Recognizing a helical face of diamine acetyltransferase 2-like

A helix with exposed nonpolar side chains among charged ones poses a double problem: a partner must shield the former from water while satisfying the latter. Such a helix, flanked by loops, forms this site on diamine acetyltransferase 2-like from scallops (Pectinidae).

Target sequence: MSEFTIRRADEEDKEEIYRMCVVNICATLRQKELAKFSDDVVTTTPESLRRDRKFYESFVVEASPNTDAASKSLIGYALYYYSFSSWDGRSAFLNDIYVCPKHRGKGIGSTLLKRVAQDVVENGCVLLEWCVLNYNTSAIEFYKSKGAIDLTETDRIHVYRLPTESLEKLAK

Starting minibinder, 73 residues: GDEEELEEIFDKIFDKLEKIAGGDDDEEDYIKELRELLKDFEEKVEEFGFEDNKFFRKIIALIKPFLEFAEKN

Co-folded model of the target and the binder:
């Protein structure tokens, strides 16, 4: 008997997704100096998640023991978006994958990643991409065990970002 | 040093965020504690002269709106 279920997020989930997003972003900031050189301001809110819903897809994880409550408690989520590669065609980018700490170690993260992959394949995509920080060696080992390759090492590709001020200046 | 002290406060902030997101029975207490930790963090950022530090600014910009949201919901 499964102790959790995975389903596509709906509009009622945005507040709980936001709560988990903040934790996920804080975990990233806590673990590294990489965030120290970004100029971007975090602007995600439940309202922005609703406003921009056409730009992303999401799955949520519900804990089964909370089924007696008026609303179910979410214990994880994934957030991804579809893209297009001129080299490969239809693609997807996994932006977030998160499981609440007290529910980790139960295969939830693997199951959530699999659900995203299933949706991506069903949508006709040929690949799924994401980033992982250098010092997150356990996540890197996990992804490699699923067959992921490190494009920074294999293709020597640099990822560039034009932050908001510079982007607006260029667009003038 | 001063940066290490701010990072220790941030660690405590993170611990409270995890408890709030986890649906702990003591959520209201954790929200109150988070408010006090954020106040302490902001005061020390000013005291230590780090108002222009992008890392600490990003922490405040993330936590302050979340705390306002959590206090209302």
């Amino acid at each position: 008997m499964s102790e959790f279920t995975i389903r596509r997020a709906d509009e009622e989930d945005k507040e709980e997704i936001y709560r988990m997003c903040v934790v996920n972003i804080c975990a990233t900031l806590r673990q590294k100096e990489l965030a120290k050189f970004s100029d971007d301001v975090v602007t995600t809110t439940p309202e922005s998640l609703r406003r921009d819903r056409k730009f992303y897809e999401s799955f949520v994880v519900e804990a089964s023991p909370n089924t007696d409550a008026a609303s179910k408690s979410l214990i994880g989520y994934a957030l991804y978006y579809y893209s297009f590669s001129s080299w490969d065609g239809r693609s997807a980018f996994l932006n977030d994958i998160y499981v609440c700490p007290k529910h980790r170690g139960k295969g939830i993260g693997s199951t959530l990643l699999k659900r995203v992959a299933q949706d991506v394949v069903e949508n006709g995509c040929v690949l799924l991409e994401w980033c992982v920080l250098n010092y997150n060696t356990s996540a890197i080992e996990f992804y490699k065990s699923k067959g992921a390759i490190d494009l920074t090492e294999t293709d020597r590709i640099h990822v560039y970002r034009l932050p908001t001020e510079s982007l607006e200046k260029l667009a003038k | 040093g001063d940066e290490e002290e701010l990072e220790e406060i941030f660690d405590k902030i993170f611990d409270k965020l995890e408890k709030i997101a986890g649906g702990d029975d003591d959520e209201e207490d954790y929200i109150k504690e988070l408010r006090e930790l954020l106040k302490d963090f902001e005061e020390k950022v000013e005291e230590f002269g780090f108002e222009d530090n992008k890392f600490f600014r990003k922490i405040i910009a993330l936590i302050k709106p979340f705390l306002e949201f959590a206090e209302k919901n």

The binder meets the site mainly with its first and third helices. Each mutant carries replacements in the binder and is compared with the baseline, the best design up to that point. All structures and binding effects are computed, not measured, and may be mistaken.

Engineered into the starting design, F to Y at position 14 and A to L at position 70 tighten predicted binding. Y14, in the first helix, covers target V23, C26, A27 and R30 just as phenylalanine does, while L70, in the third, newly grazes target R19. These small differences do not clearly explain the gain. The mutant becomes the baseline.

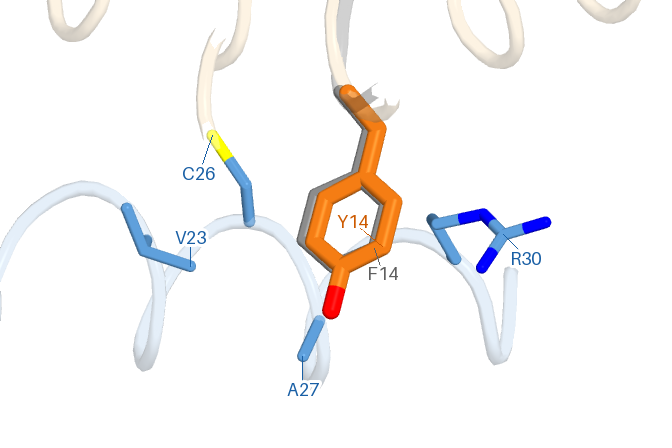
F to Y at position 14 beside target V23, C26, A27 and R30, with the old side chain gray, the new one orange and target residues blue. Each close-up shows one of several predicted models, with close polar atoms joined by dashes; the discussion ignores those that don't recur across predictions.

Between the baseline and the mutant with R to K at position 57, the prediction favors neither. This third-helix arginine only brushes target D39, and lysine makes no lasting contact, so the interaction seems dispensable. The baseline stands.

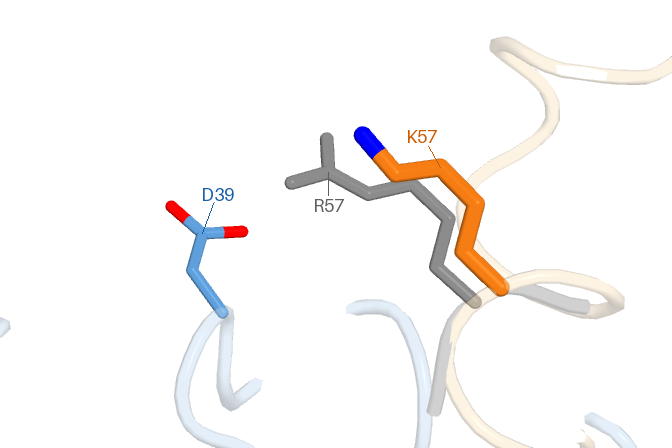
R to K at position 57, with target D39.

With G to K at position 22 and L to F at position 62, predicted binding deteriorates sharply, and both are discarded. K22 gives up a faint contact with target K102. L62 rests on target V22, I25, C26 and V42, whereas F62 keeps I25 and shifts toward L29, V41 and T43. The ring may fit poorly against the target helix, though the lysine could also be responsible.

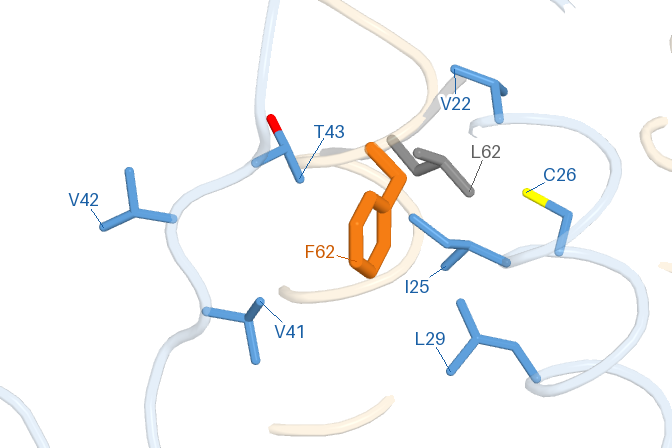
L to F at position 62, with target V22, I25, C26, L29, V41 and T43.

The pair F to K at position 10 and I to K at position 63 is a probable severe impairment and is dropped. The mutant cannot be placed on the target with confidence. In the baseline, F10 covers target C26, L29 and R30, and I63 grazes V22 and C26. Burying charges against this largely nonpolar patch would plausibly be costly.

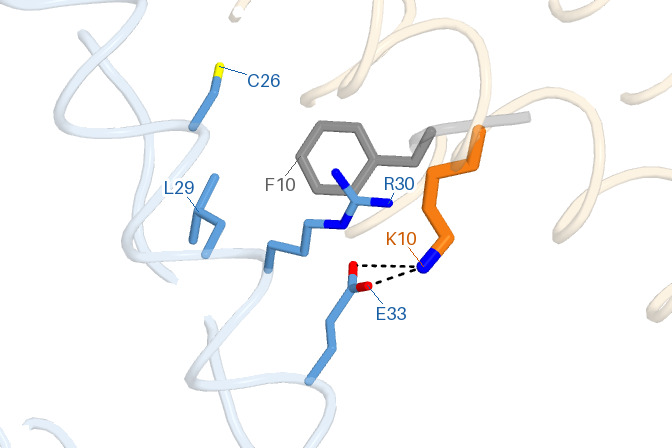
F to K at position 10, with target C26, L29 and R30.

When R to N at position 57 and F to D at position 69 are modeled, the complex is about as stable as before. N57 leaves target D39. F69 spans target E15, Y18 and P46, while aspartate retains only Y18. Binder L70 settles on target R19, perhaps offsetting the loss of E27's salt bridge to R19 and F66's packing on Y18. Neither replacement is kept.

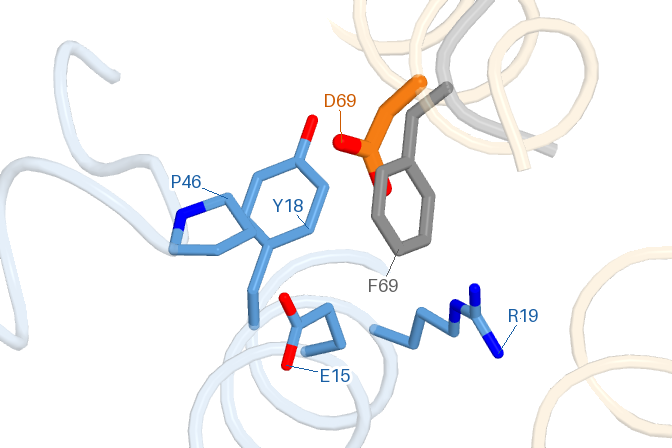
F to D at position 69, with target E15, Y18, R19 and P46.

Introduced into the baseline, A to Y at position 61 preserves predicted binding. Alanine skims target V41 and V42, and the much larger tyrosine skims only V41, suggesting little surface to bury here. Binder G22 gains a backbone hydrogen bond to target K102, without evident benefit. Alanine stays.

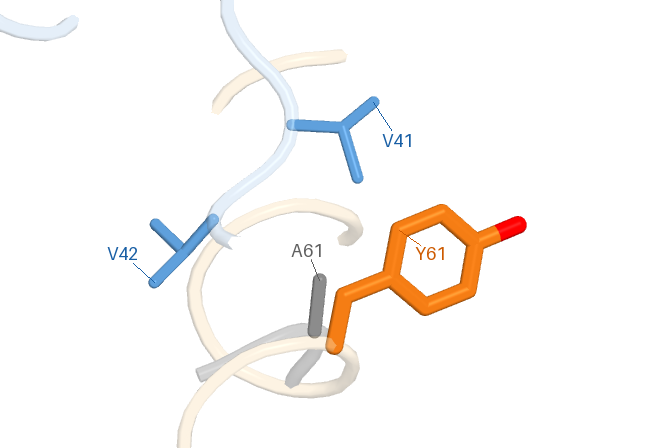
A to Y at position 61, with target V41 and V42.

Of the baseline and the mutant with L to W at position 17 and K to Q at position 58, the baseline is predicted to bind far better and is retained. W17 adds target V23 to leucine's V22 and C26. Q58 trades lysine's packing on target L29 for a hydrogen bond to the S38 backbone. Crowding by tryptophan or loss of the positive charge might matter, but the contacts do not explain so large a decline.

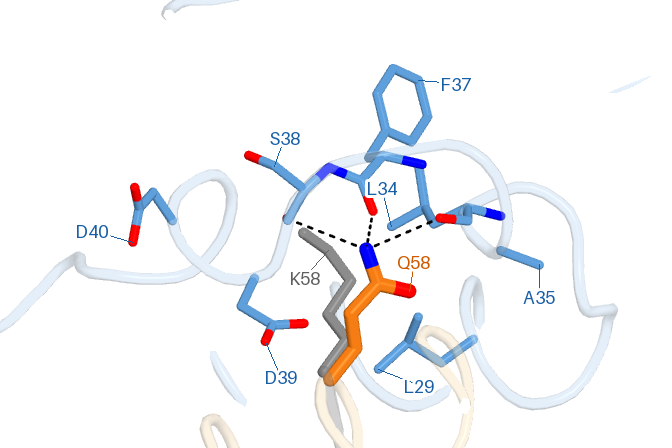
K to Q at position 58, with target L29, S38 and D39.

With E to K at position 3, predicted binding holds steady. Glutamate has no stable partner and lysine merely brushes target L34, so charge near the start of the first helix appears unimportant. Binder K58 again exchanges target L29 for the S38 backbone, suggesting that this exchange alone costs little. The baseline is unchanged.

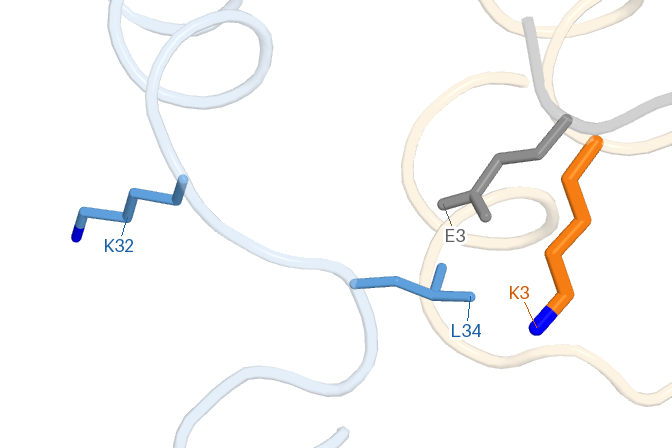
E to K at position 3, with target K32 and L34.

Replacing F with R at position 55 is a probable improvement. Phenylalanine, in the third helix, lies on target L29 and A35. Arginine lies along K32 and A35 and hydrogen-bonds to the L29 backbone, while binder I59 takes up packing on L29. A long side chain with a donor at its tip seems suited to the end of the target helix, where backbone carbonyls are typically exposed. This mutant becomes the baseline.

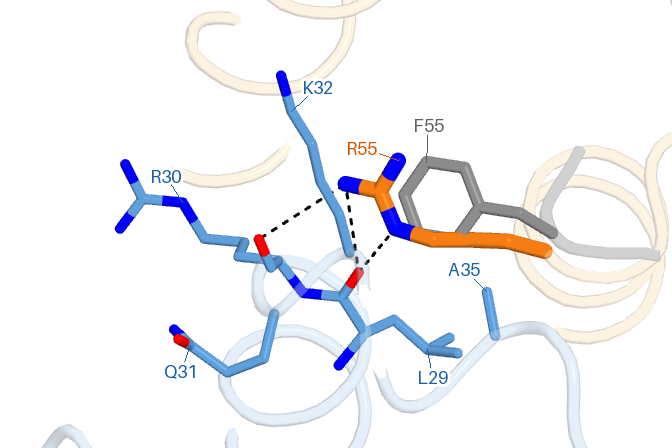
F to R at position 55, with target L29, R30, K32 and A35.

When I to T at position 63 and F to G at position 66 are modeled, the complex is destabilized. T63 hardly reaches target C26, which binder L17 also leaves. G66 makes a backbone hydrogen bond to target Y18 but lacks the ring that covers Y18, R19 and V22. A new salt bridge from binder E27 to target K72 and packing of L70 on R19 apparently cannot repay the lost nonpolar contact. Both replacements are discarded.

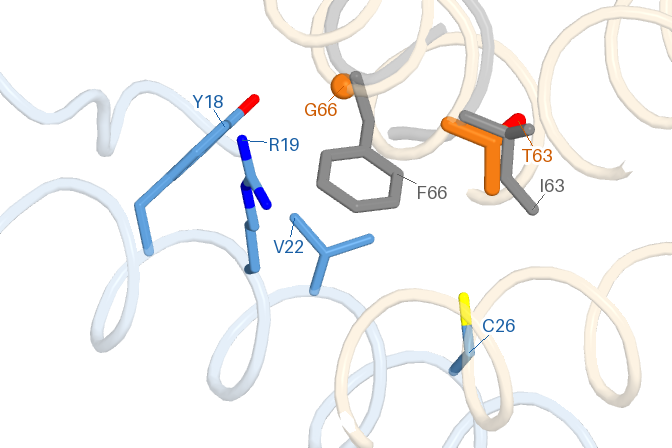
F to G at position 66 and I to T at position 63, with target Y18, R19, V22 and C26.

Built into the baseline, A to G at position 61 leaves predicted binding much the same. Contact with target V41 disappears, again suggesting that this position contributes little. It is not adopted.

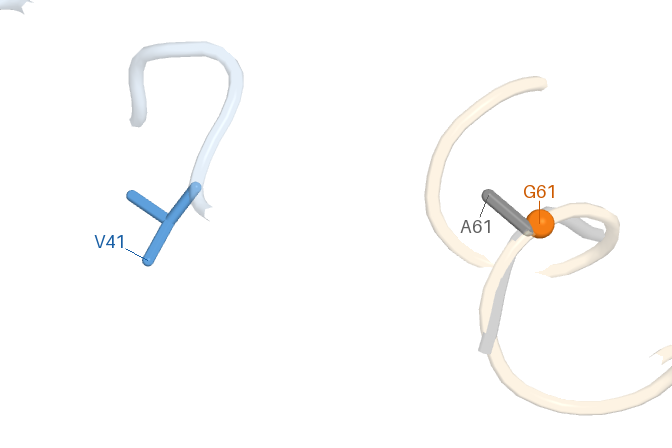
A to G at position 61, with target V41.

Comparing the baseline with the mutant bearing Y to H at position 14, neither is the better predicted binder. Histidine releases target V23 and A27 but still covers C26 and R30, so a smaller ring appears sufficient. Tyrosine remains.

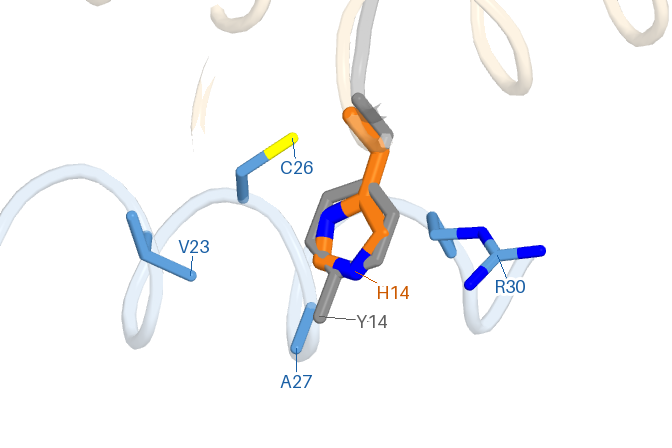
Y to H at position 14, with target V23, C26, A27 and R30.

With D to E at position 11 and Y to D at position 14, predicted binding deteriorates. E11 loses the salt bridge that D11 makes to target R30. D14 forms one instead, and touches C26 but not V23 or A27. Since histidine tolerates the same reduced footprint, the likelier causes are a charge beside nonpolar surface or the displaced salt bridge. The pair is dropped.

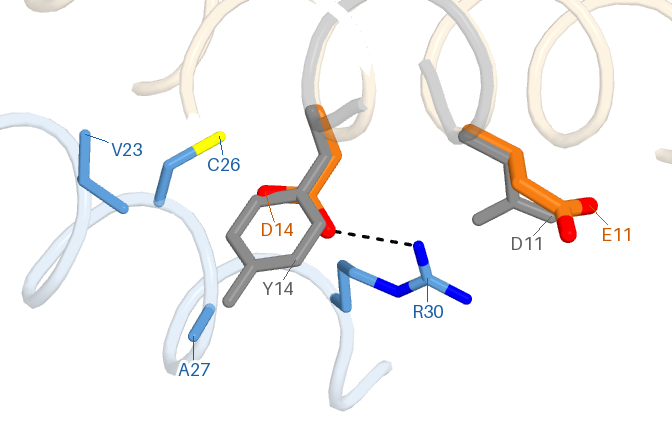
Y to D at position 14 and D to E at position 11, with target V23, C26, A27 and R30.

The combination of Y to F at position 14 and A to L at position 61 is probably neutral. F14 keeps tyrosine's contacts with target V23, C26, A27 and R30, and L61, like alanine, rests on V41. The hydroxyl seems unnecessary, hinting that L70 supplies the earlier gain, although it is never tested alone. The baseline holds.

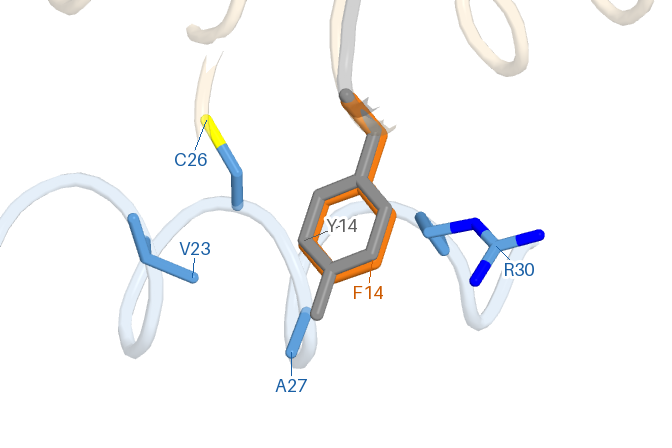
Y to F at position 14, with target V23, C26, A27 and R30.

When E to I at position 18 and L to V at position 62 are modeled, the complex is stabilized. I18 offers target P101 a nonpolar partner in place of an acid. V62 keeps target I25 but withdraws from V22 and C26, and binder A21 gains target M20. Valine may let the helices settle differently, although the two effects cannot be separated. Both enter the baseline.

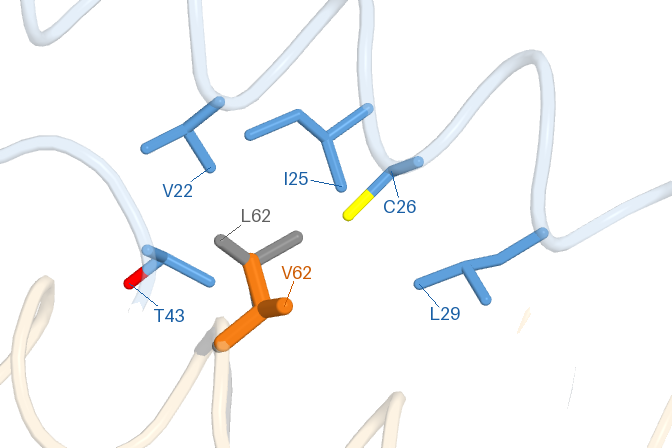
L to V at position 62, with target V22, I25, C26 and L29.

Engineered into this baseline, F to G at position 10 and I to A at position 59 loosen predicted binding. Glycine abandons target C26, L29 and R30, and alanine only skims L29. Binder R55 gains target Q31 and V62 gains V22, but A21 loses M20. Uncovering L29 from both sides is a plausible cause, as is glycine's poor helix propensity. Neither is kept.

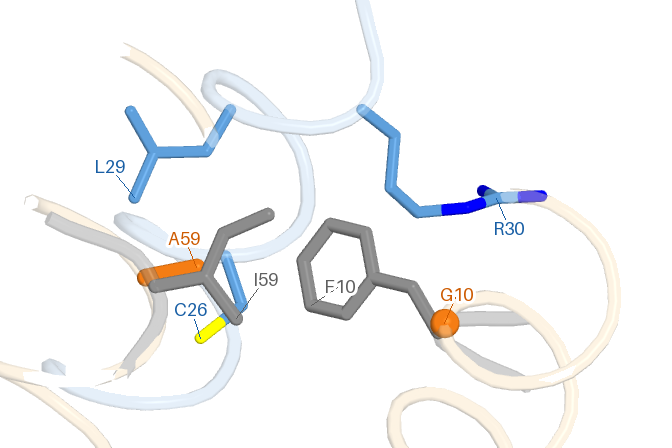
F to G at position 10 and I to A at position 59, with target C26, L29 and R30.

The best design thus carries Y14, I18, R55, V62 and L70. It has a confidently modeled interface and is predicted to bind far better than the starting design.

Final sequence: GDEEELEEIFDKIYDKLIKIAGGDDDEEDYIKELRELLKDFEEKVEEFGFEDNKRFRKIIAVIKPFLEFLEKN

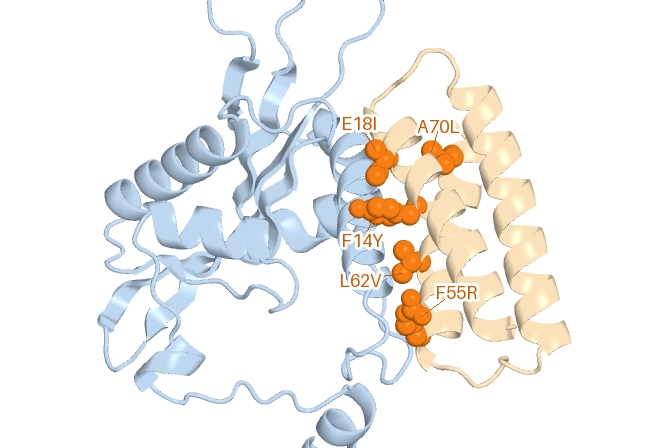
The final complex, with the target pale blue, the binder pale orange and side chains that differ from the start as orange spheres.

The predictions favor nonpolar cover along the target helix from Y18 to R30. Binder F10 and F66 supply aromatic rings, and L17, I59 and I63 aliphatic packing. Position 14 accepts tyrosine, phenylalanine or histidine, while a compact side chain at 62 is favored together with isoleucine at 18, against target P101. Polar groups suit the margins: binder D11 and E27 pair with target R30 and R19, and R55, the only gain isolated to one replacement, bonds to the backbone of target L29 and R30. Positions 3, 57 and 61 appear permissive, as may 69. On the evidence of paired replacements, the changes to avoid are charges at 10, 14 or 63, bulky rings at 17 or 62, and trimming the side chains at 10, 59, 63 or 66.